# Mutating a minibinder against a Sorangium DUF6968 domain-containing protein

The target is a DUF6968 domain-containing protein from Sorangium.

Target sequence: MPDVIAERTISLTLPSGTKESIRVRLWAPEYRPSALCWEADVEVAGAGEAHKTHGVGIDAFQALYGALHLIPAMLSSYEGNGQLSWFDEEWTGFPEINLTNA

Starting binder: MSYLEKLDEILSEMKLELLKAKTKEEKEAVKRKYKKKIQNLIEEIEKSPDKKLAKMDILLAKVGFKLYAKQFGPQ

Folding the sequences together gives this model.
């Protein structure tokens, strides 16, 4: 079992003013022979939801890069519930991928 | 099967085909094939009554496709 190597708590402020904690966890990348590539698991959980996926890559760095860039999409499920913030900023601190030429 | 599971299957197939492709032309053909499959999945998700989850699944499909094409598409 790989270790959690990074964790961040994002605040979700509901319309009532109540704050919920959304936990983002990233696991150590592993080469997975059945996948023929490196994978890094990533999870977003809180406020009654949990979503887990993995970044992929030809090496560990690319798997981590992929995992980090998936986080904003995973967090987007909460945007209908309230306002996400980190250190009272609306930006959650995760990288976003440019989709204009996707 | 959830849309996330369907997406994972499509991207896993794309990865394997990209890894087997030996030329730039073959890799571009694989990317075009799977861009169409991803577009079809997005259209299916857009019909879902759960609009909150649909937003996330569409974004994951778009980001996932771009990541897989970038990671496994170069020769």

All structures and binding outcomes here are computed predictions, not measurements.

## Round 1: L60W+V63L

Consider L60W+V63L, in binder helix 3, where Leu60 rests on target Ala73 and Val63 on target Leu70, Ile97 and Leu99. Relative to the template (the best design so far, here the starting binder), predicted affinity is sharply lowered. No reliable pose emerges, so contacts cannot explain the loss, though the added bulk may not fit.

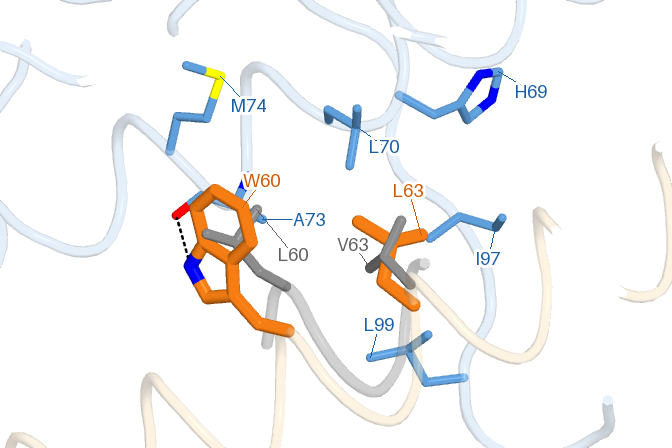
L60W+V63L near target Leu70, Ala73 and Ile97, with old side chains gray, new ones orange and target residues blue. Each close-up shows one of several predicted models, with close polar atoms joined by dashes; some don't hold up in repeat predictions, and the text doesn't count them.

## Round 2: V63L+K70R

V63L returns alongside K70R, which replaces a lysine hydrogen-bonded to target Tyr65. Compared with the template, this variant's predicted binding is judged worse. Leu63 still meets target Leu70, Ile97 and Leu99, and Arg70 keeps the hydrogen bond, so the contacts leave the decline unexplained.

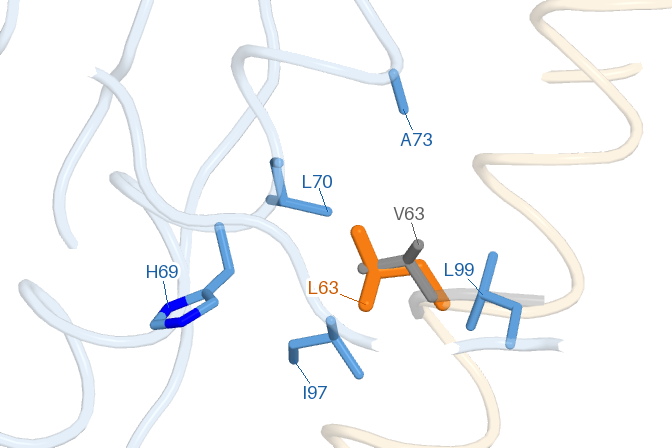
V63L beside target Leu70, Ile97 and Leu99.

## Round 3: V63F+Q71N

V63F puts a ring on the same hydrophobic patch, while Q71N shortens a glutamine hydrogen-bonded to target Gln62. With both in place, the binder is predicted to underperform the template. Phe63 trades target Leu70 for His69, and Asn71 bonds to the backbone of target Val56. Binder Lys66 and Leu67 lose target Ile97, and binder Lys70 loses its hydrogen bond, suggesting a displaced helix.

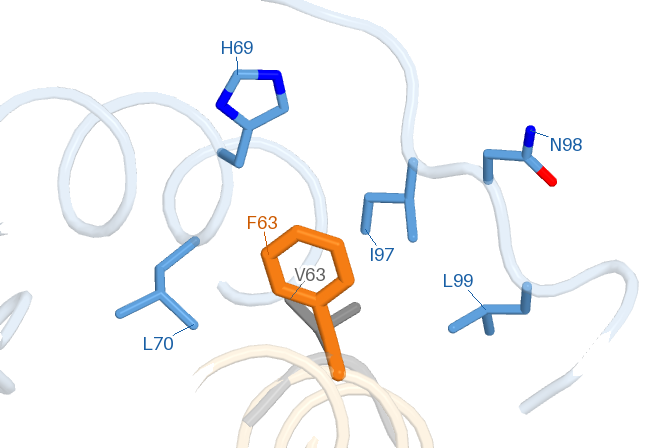
V63F among target His69, Leu70, Ile97 and Leu99.

## Round 4: M56L

Binder Met56, early in helix 3, lies against target His51, Met74 and Ser77. In terms of predicted binding, M56L is a large step backward. Leu56 reaches only Ser77, and the binder loses its salt bridge to target Glu79 and hydrogen bond to target Tyr65. Methionine's long, flexible chain probably spans a gap that branched leucine cannot.

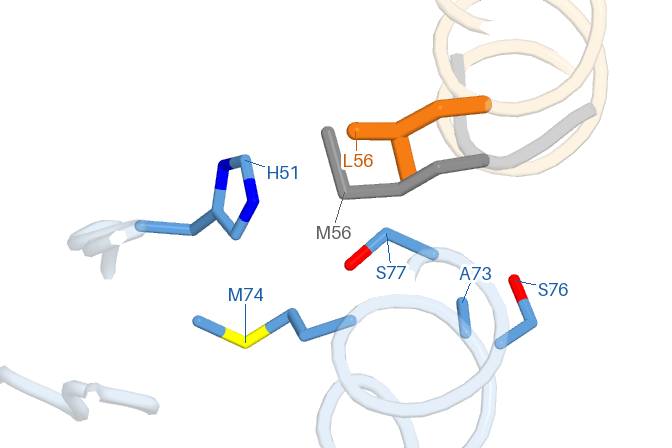
M56L with target His51, Met74 and Ser77.

## Round 5: K52N+K66I

Binder Lys52 forms a salt bridge with target Glu49 and contacts Ser77 and Asn81; binder Lys66 touches target Ile97 and bonds to the Asn98 backbone. The K52N+K66I variant shows better predicted binding and becomes the template. Asn52 gives up the salt bridge but keeps the other contacts, while Ile66 meets target Ile97 and Ala102. That nonpolar pair may suit isoleucine, but neither mutation is tested alone.

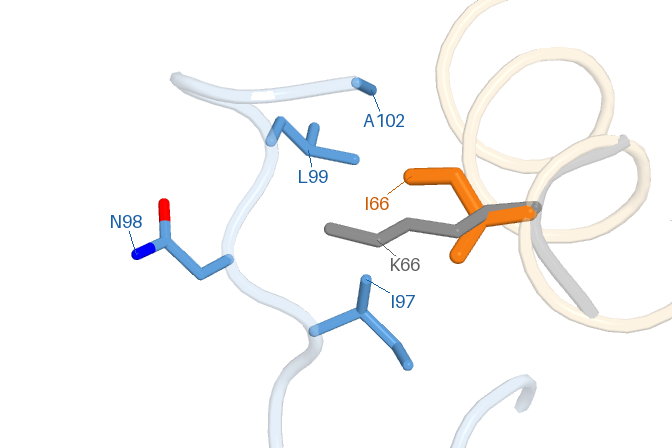
K66I near target Ile97, Asn98 and Ala102.

## Round 6: Q71F

Consider Q71F, near the end of helix 3, where Gln71 leans on target Gln62 and bonds to its backbone. Predicted affinity is raised, and the mutation joins the template. Phe71 lies against target Gln62 and Tyr65, and the added aromatic packing likely outweighs the lost hydrogen bond.

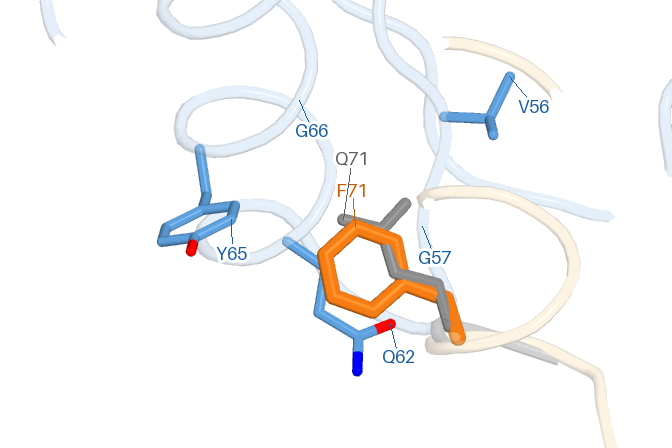
Q71F beside target Gln62 and Tyr65.

## Round 7: V63I

Binder Val63 now touches only target Leu70. With V63I in place, the binder is expected to fall far short of the template. The complex cannot be modelled with confidence. Isoleucine adds just one carbon, which suggests there is little spare room here.

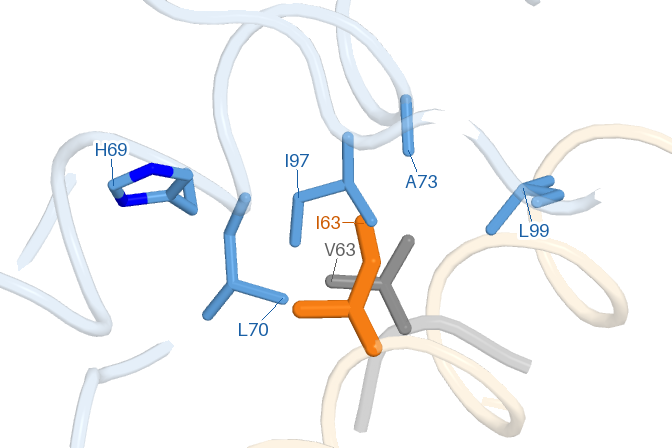
V63I near target His69, Leu70 and Ala73.

## Round 8: F71Y+F72L

Binder Phe71 contacts target Gln62 and Tyr65, while its neighbor Phe72 covers target Cys37, Val56, Gly57 and Ile58. For predicted binding, F71Y+F72L is a major step back from the template. Tyr71 keeps both partners, but Leu72 only grazes Cys37 and Val56. Lost coverage is a plausible cause, though the new hydroxyl may contribute.

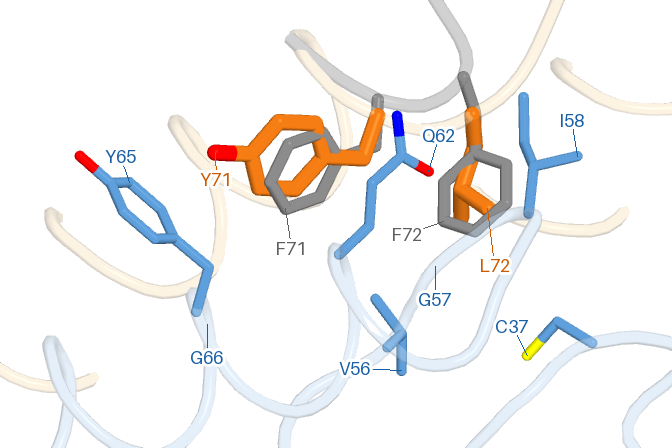
F71Y+F72L with target Cys37, Val56, Gln62 and Tyr65.

## Round 9: Y68F

Binder Tyr68 sits against Val56 on a target strand. The Y68F variant shows poorer computed binding. Phe68 retains that contact, while binder Lys15 loses target Cys37. The hydroxyl seems useful, but the contacts do not show why.

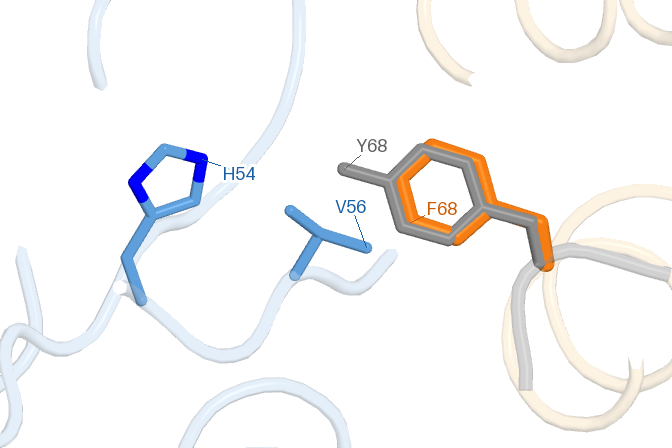
Y68F beside target His54 and Val56.

## Round 10: L67T

Consider L67T, which replaces a leucine nestled among target Tyr65, Gly66, Leu70 and Ile97. Predicted affinity drops far below the template's. Thr67 merely brushes Gly66 and Ile97, and is probably too short and polar to fill this hydrophobic site.

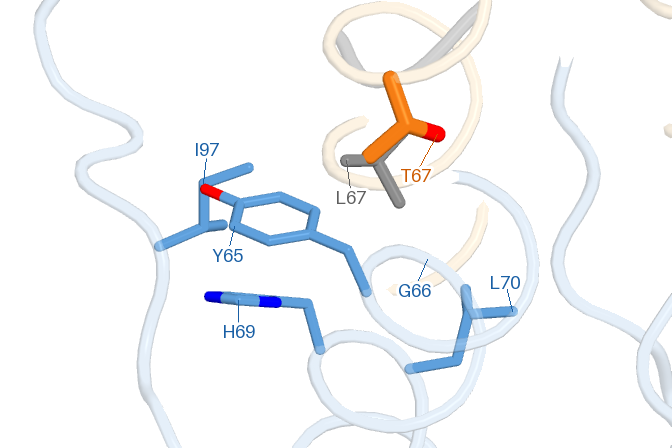
L67T among target Tyr65, Gly66, Leu70 and Ile97.

## Round 11: L59V+L60V

Binder Leu59 and Leu60 both touch target Ala73, and Leu60 also reaches target Leu70. Set against the template, L59V+L60V is predicted to bind worse. Both valines keep Ala73, but binder positions 60 and 67 lose Leu70. Shorter side chains may loosen the packing between the two helices.

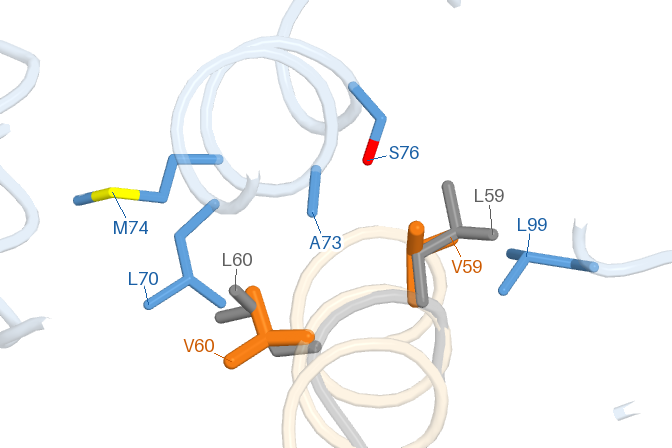
L59V+L60V near target Leu70 and Ala73.

## Round 12: L59V+F71L

L59V again shortens the leucine on target Ala73, and F71L removes the ring on target Gln62 and Tyr65. With this pair, the binder greatly underperforms the template in predicted binding. No dependable pose is available to inspect. Losing the ring favored in round 6 may matter, but its share is not isolated.

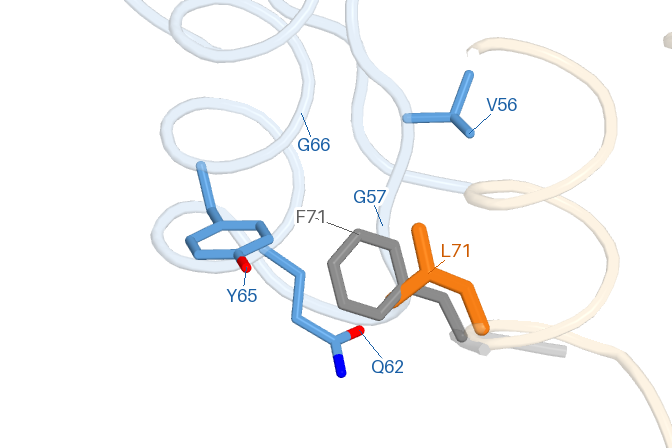
F71L beside target Gln62 and Tyr65.

## Round 13: F72L

F72L alone replaces the ring spanning target Cys37, Val56, Gly57 and Ile58. In modelled binding, it is a step backward. Leu72 holds only Val56 and Gly57, so the broader ring likely fits better. The loss is smaller than in round 8, implying that F71Y adds a cost there.

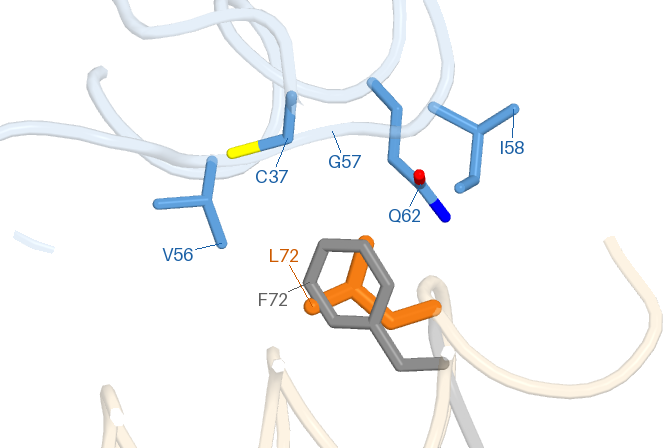
F72L with target Cys37, Val56, Gly57 and Ile58.

## Round 14: L59K+G64N

Binder Leu59 rests on target Ala73, and binder Gly64 hardly reaches target Leu70. The L59K+G64N variant shows better predicted binding and is carried forward as the template. Lys59 keeps Ala73 and adds target Ser76, Asn64 remains marginal, and binder Val63 regains target Leu99. Lysine's reach may help, or replacing glycine may steady the helix; this round cannot separate the two.

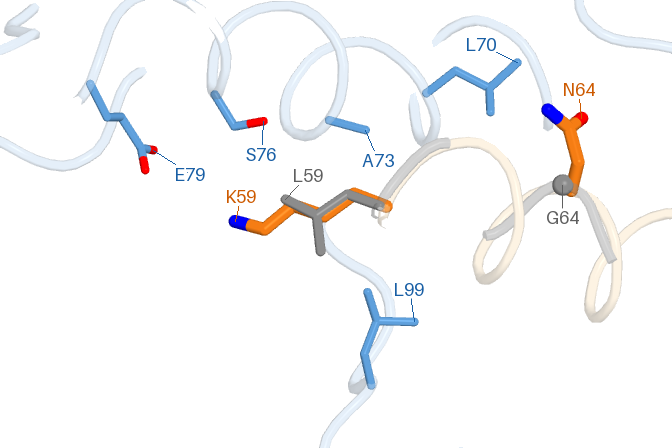
L59K+G64N near target Leu70, Ala73 and Ser76.

## Round 15: L67N+F71Q

Consider L67N+F71Q, which swaps in amides where Leu67 meets target Tyr65, Gly66 and Ile97, and Phe71 meets target Gln62 and Tyr65. Predicted affinity is greatly lowered. Asn67 hydrogen-bonds to the target's Val56 backbone, and Gln71 to target Gln62 and the Ile58 backbone. These bonds apparently cannot repay the lost hydrophobic packing.

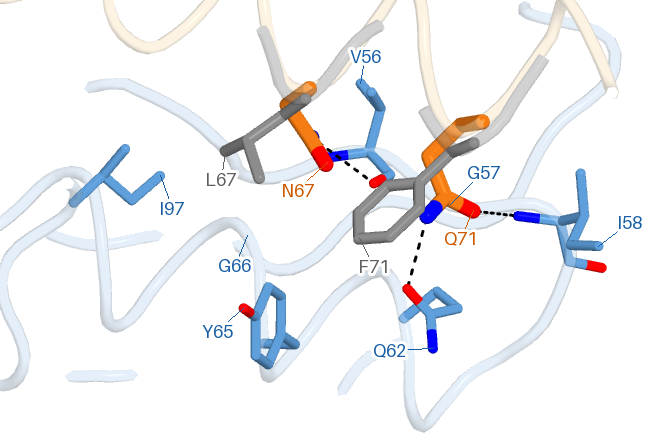
L67N+F71Q with target Val56, Ile58, Gln62 and Tyr65.

## Round 16: L67V+F71V

L67V+F71V puts valines at the same two positions, both in contact with target Tyr65. The variant's computed binding is judged far worse than the template's. Val67 only skims target Val56 and Ile97, while Val71 settles on target Val56 through Ile58 and Gln62. Neither reaches Tyr65, suggesting that size matters as well as hydrophobicity.

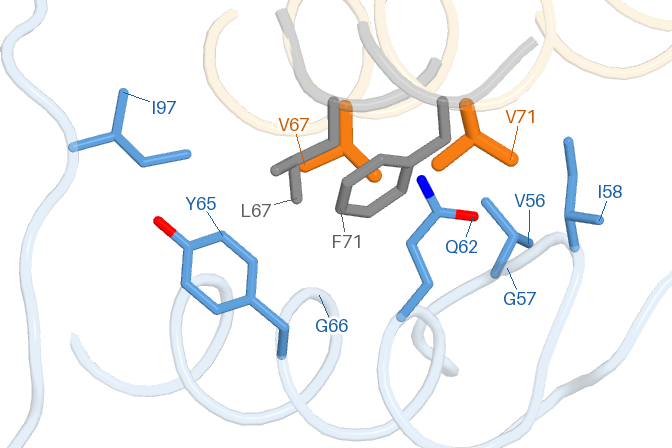
L67V+F71V among target Val56, Gln62, Tyr65 and Ile97.

## Round 17: N52S+Y68G

Binder Asn52 hydrogen-bonds to target Asn81, and binder Tyr68 covers target Val56. With N52S+Y68G in place, the binder is predicted to underperform the template. Ser52 makes only faint contacts and Gly68 no lasting ones. Either loss could be responsible, as could glycine's tendency to weaken helices.

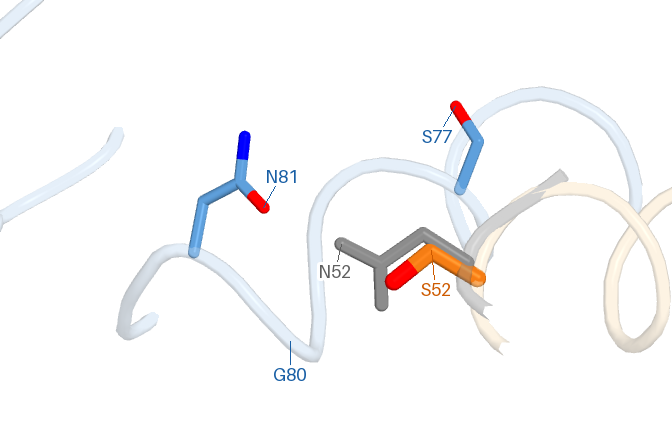
N52S near target Ser77, Gly80 and Asn81.

## Round 18: K55H+L60Y

Binder Lys55 touches target Ser76 and forms a salt bridge with Glu79; binder Leu60 contacts target Leu70 and Ala73. In predicted binding, K55H+L60Y is a step back from the template. His55 keeps only Ser76, and Tyr60 exchanges Leu70 for target Met74. Mostly neutral histidine is probably a poor partner for glutamate, though tyrosine's bulk may also count.

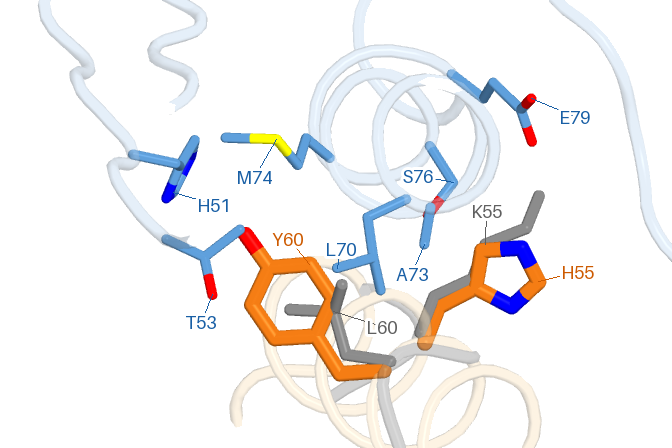
K55H+L60Y with target Leu70, Met74, Ser76 and Glu79.

## What the predictions favor

The best design carries K52N+L59K+G64N+K66I+Q71F. It has a confidently modelled interface and is predicted to bind far better than the starting binder.

Final binder: MSYLEKLDEILSEMKLELLKAKTKEEKEAVKRKYKKKIQNLIEEIEKSPDKNLAKMDIKLAKVNFILYAKFFGPQ

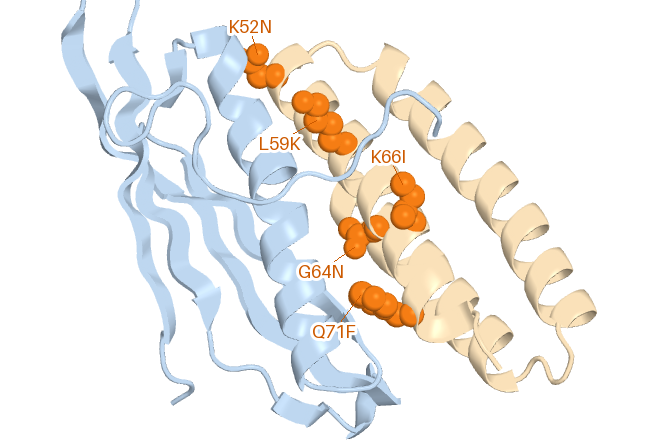
The final complex, with the target pale blue, the binder pale orange and mutated side chains as orange spheres.

Binder helix 3 carries nearly the whole interface. The predictions favor closely fitted hydrophobic side chains along it: long Met56 between target His51 and Met74, Leu60 and small Val63 on target Leu70, and Leu67 against target Tyr65 and Ile97. Toward its end they favor aromatics, with Tyr68 and Phe72 over target Val56, and Phe71 on target Tyr65.

Near the helix's start they favor polar residues: Asn52, Lys55 and Lys59, facing target Asn81, Glu79 and Ser76 respectively. These choices, like binder Leu60, Asn64 and Ile66, rest on paired mutations only.

They disfavor enlarging binder position 63, swapping Met56 for leucine, shrinking positions 67 or 72, and trading the hydrophobic packing at 67 and 71 for hydrogen bonds.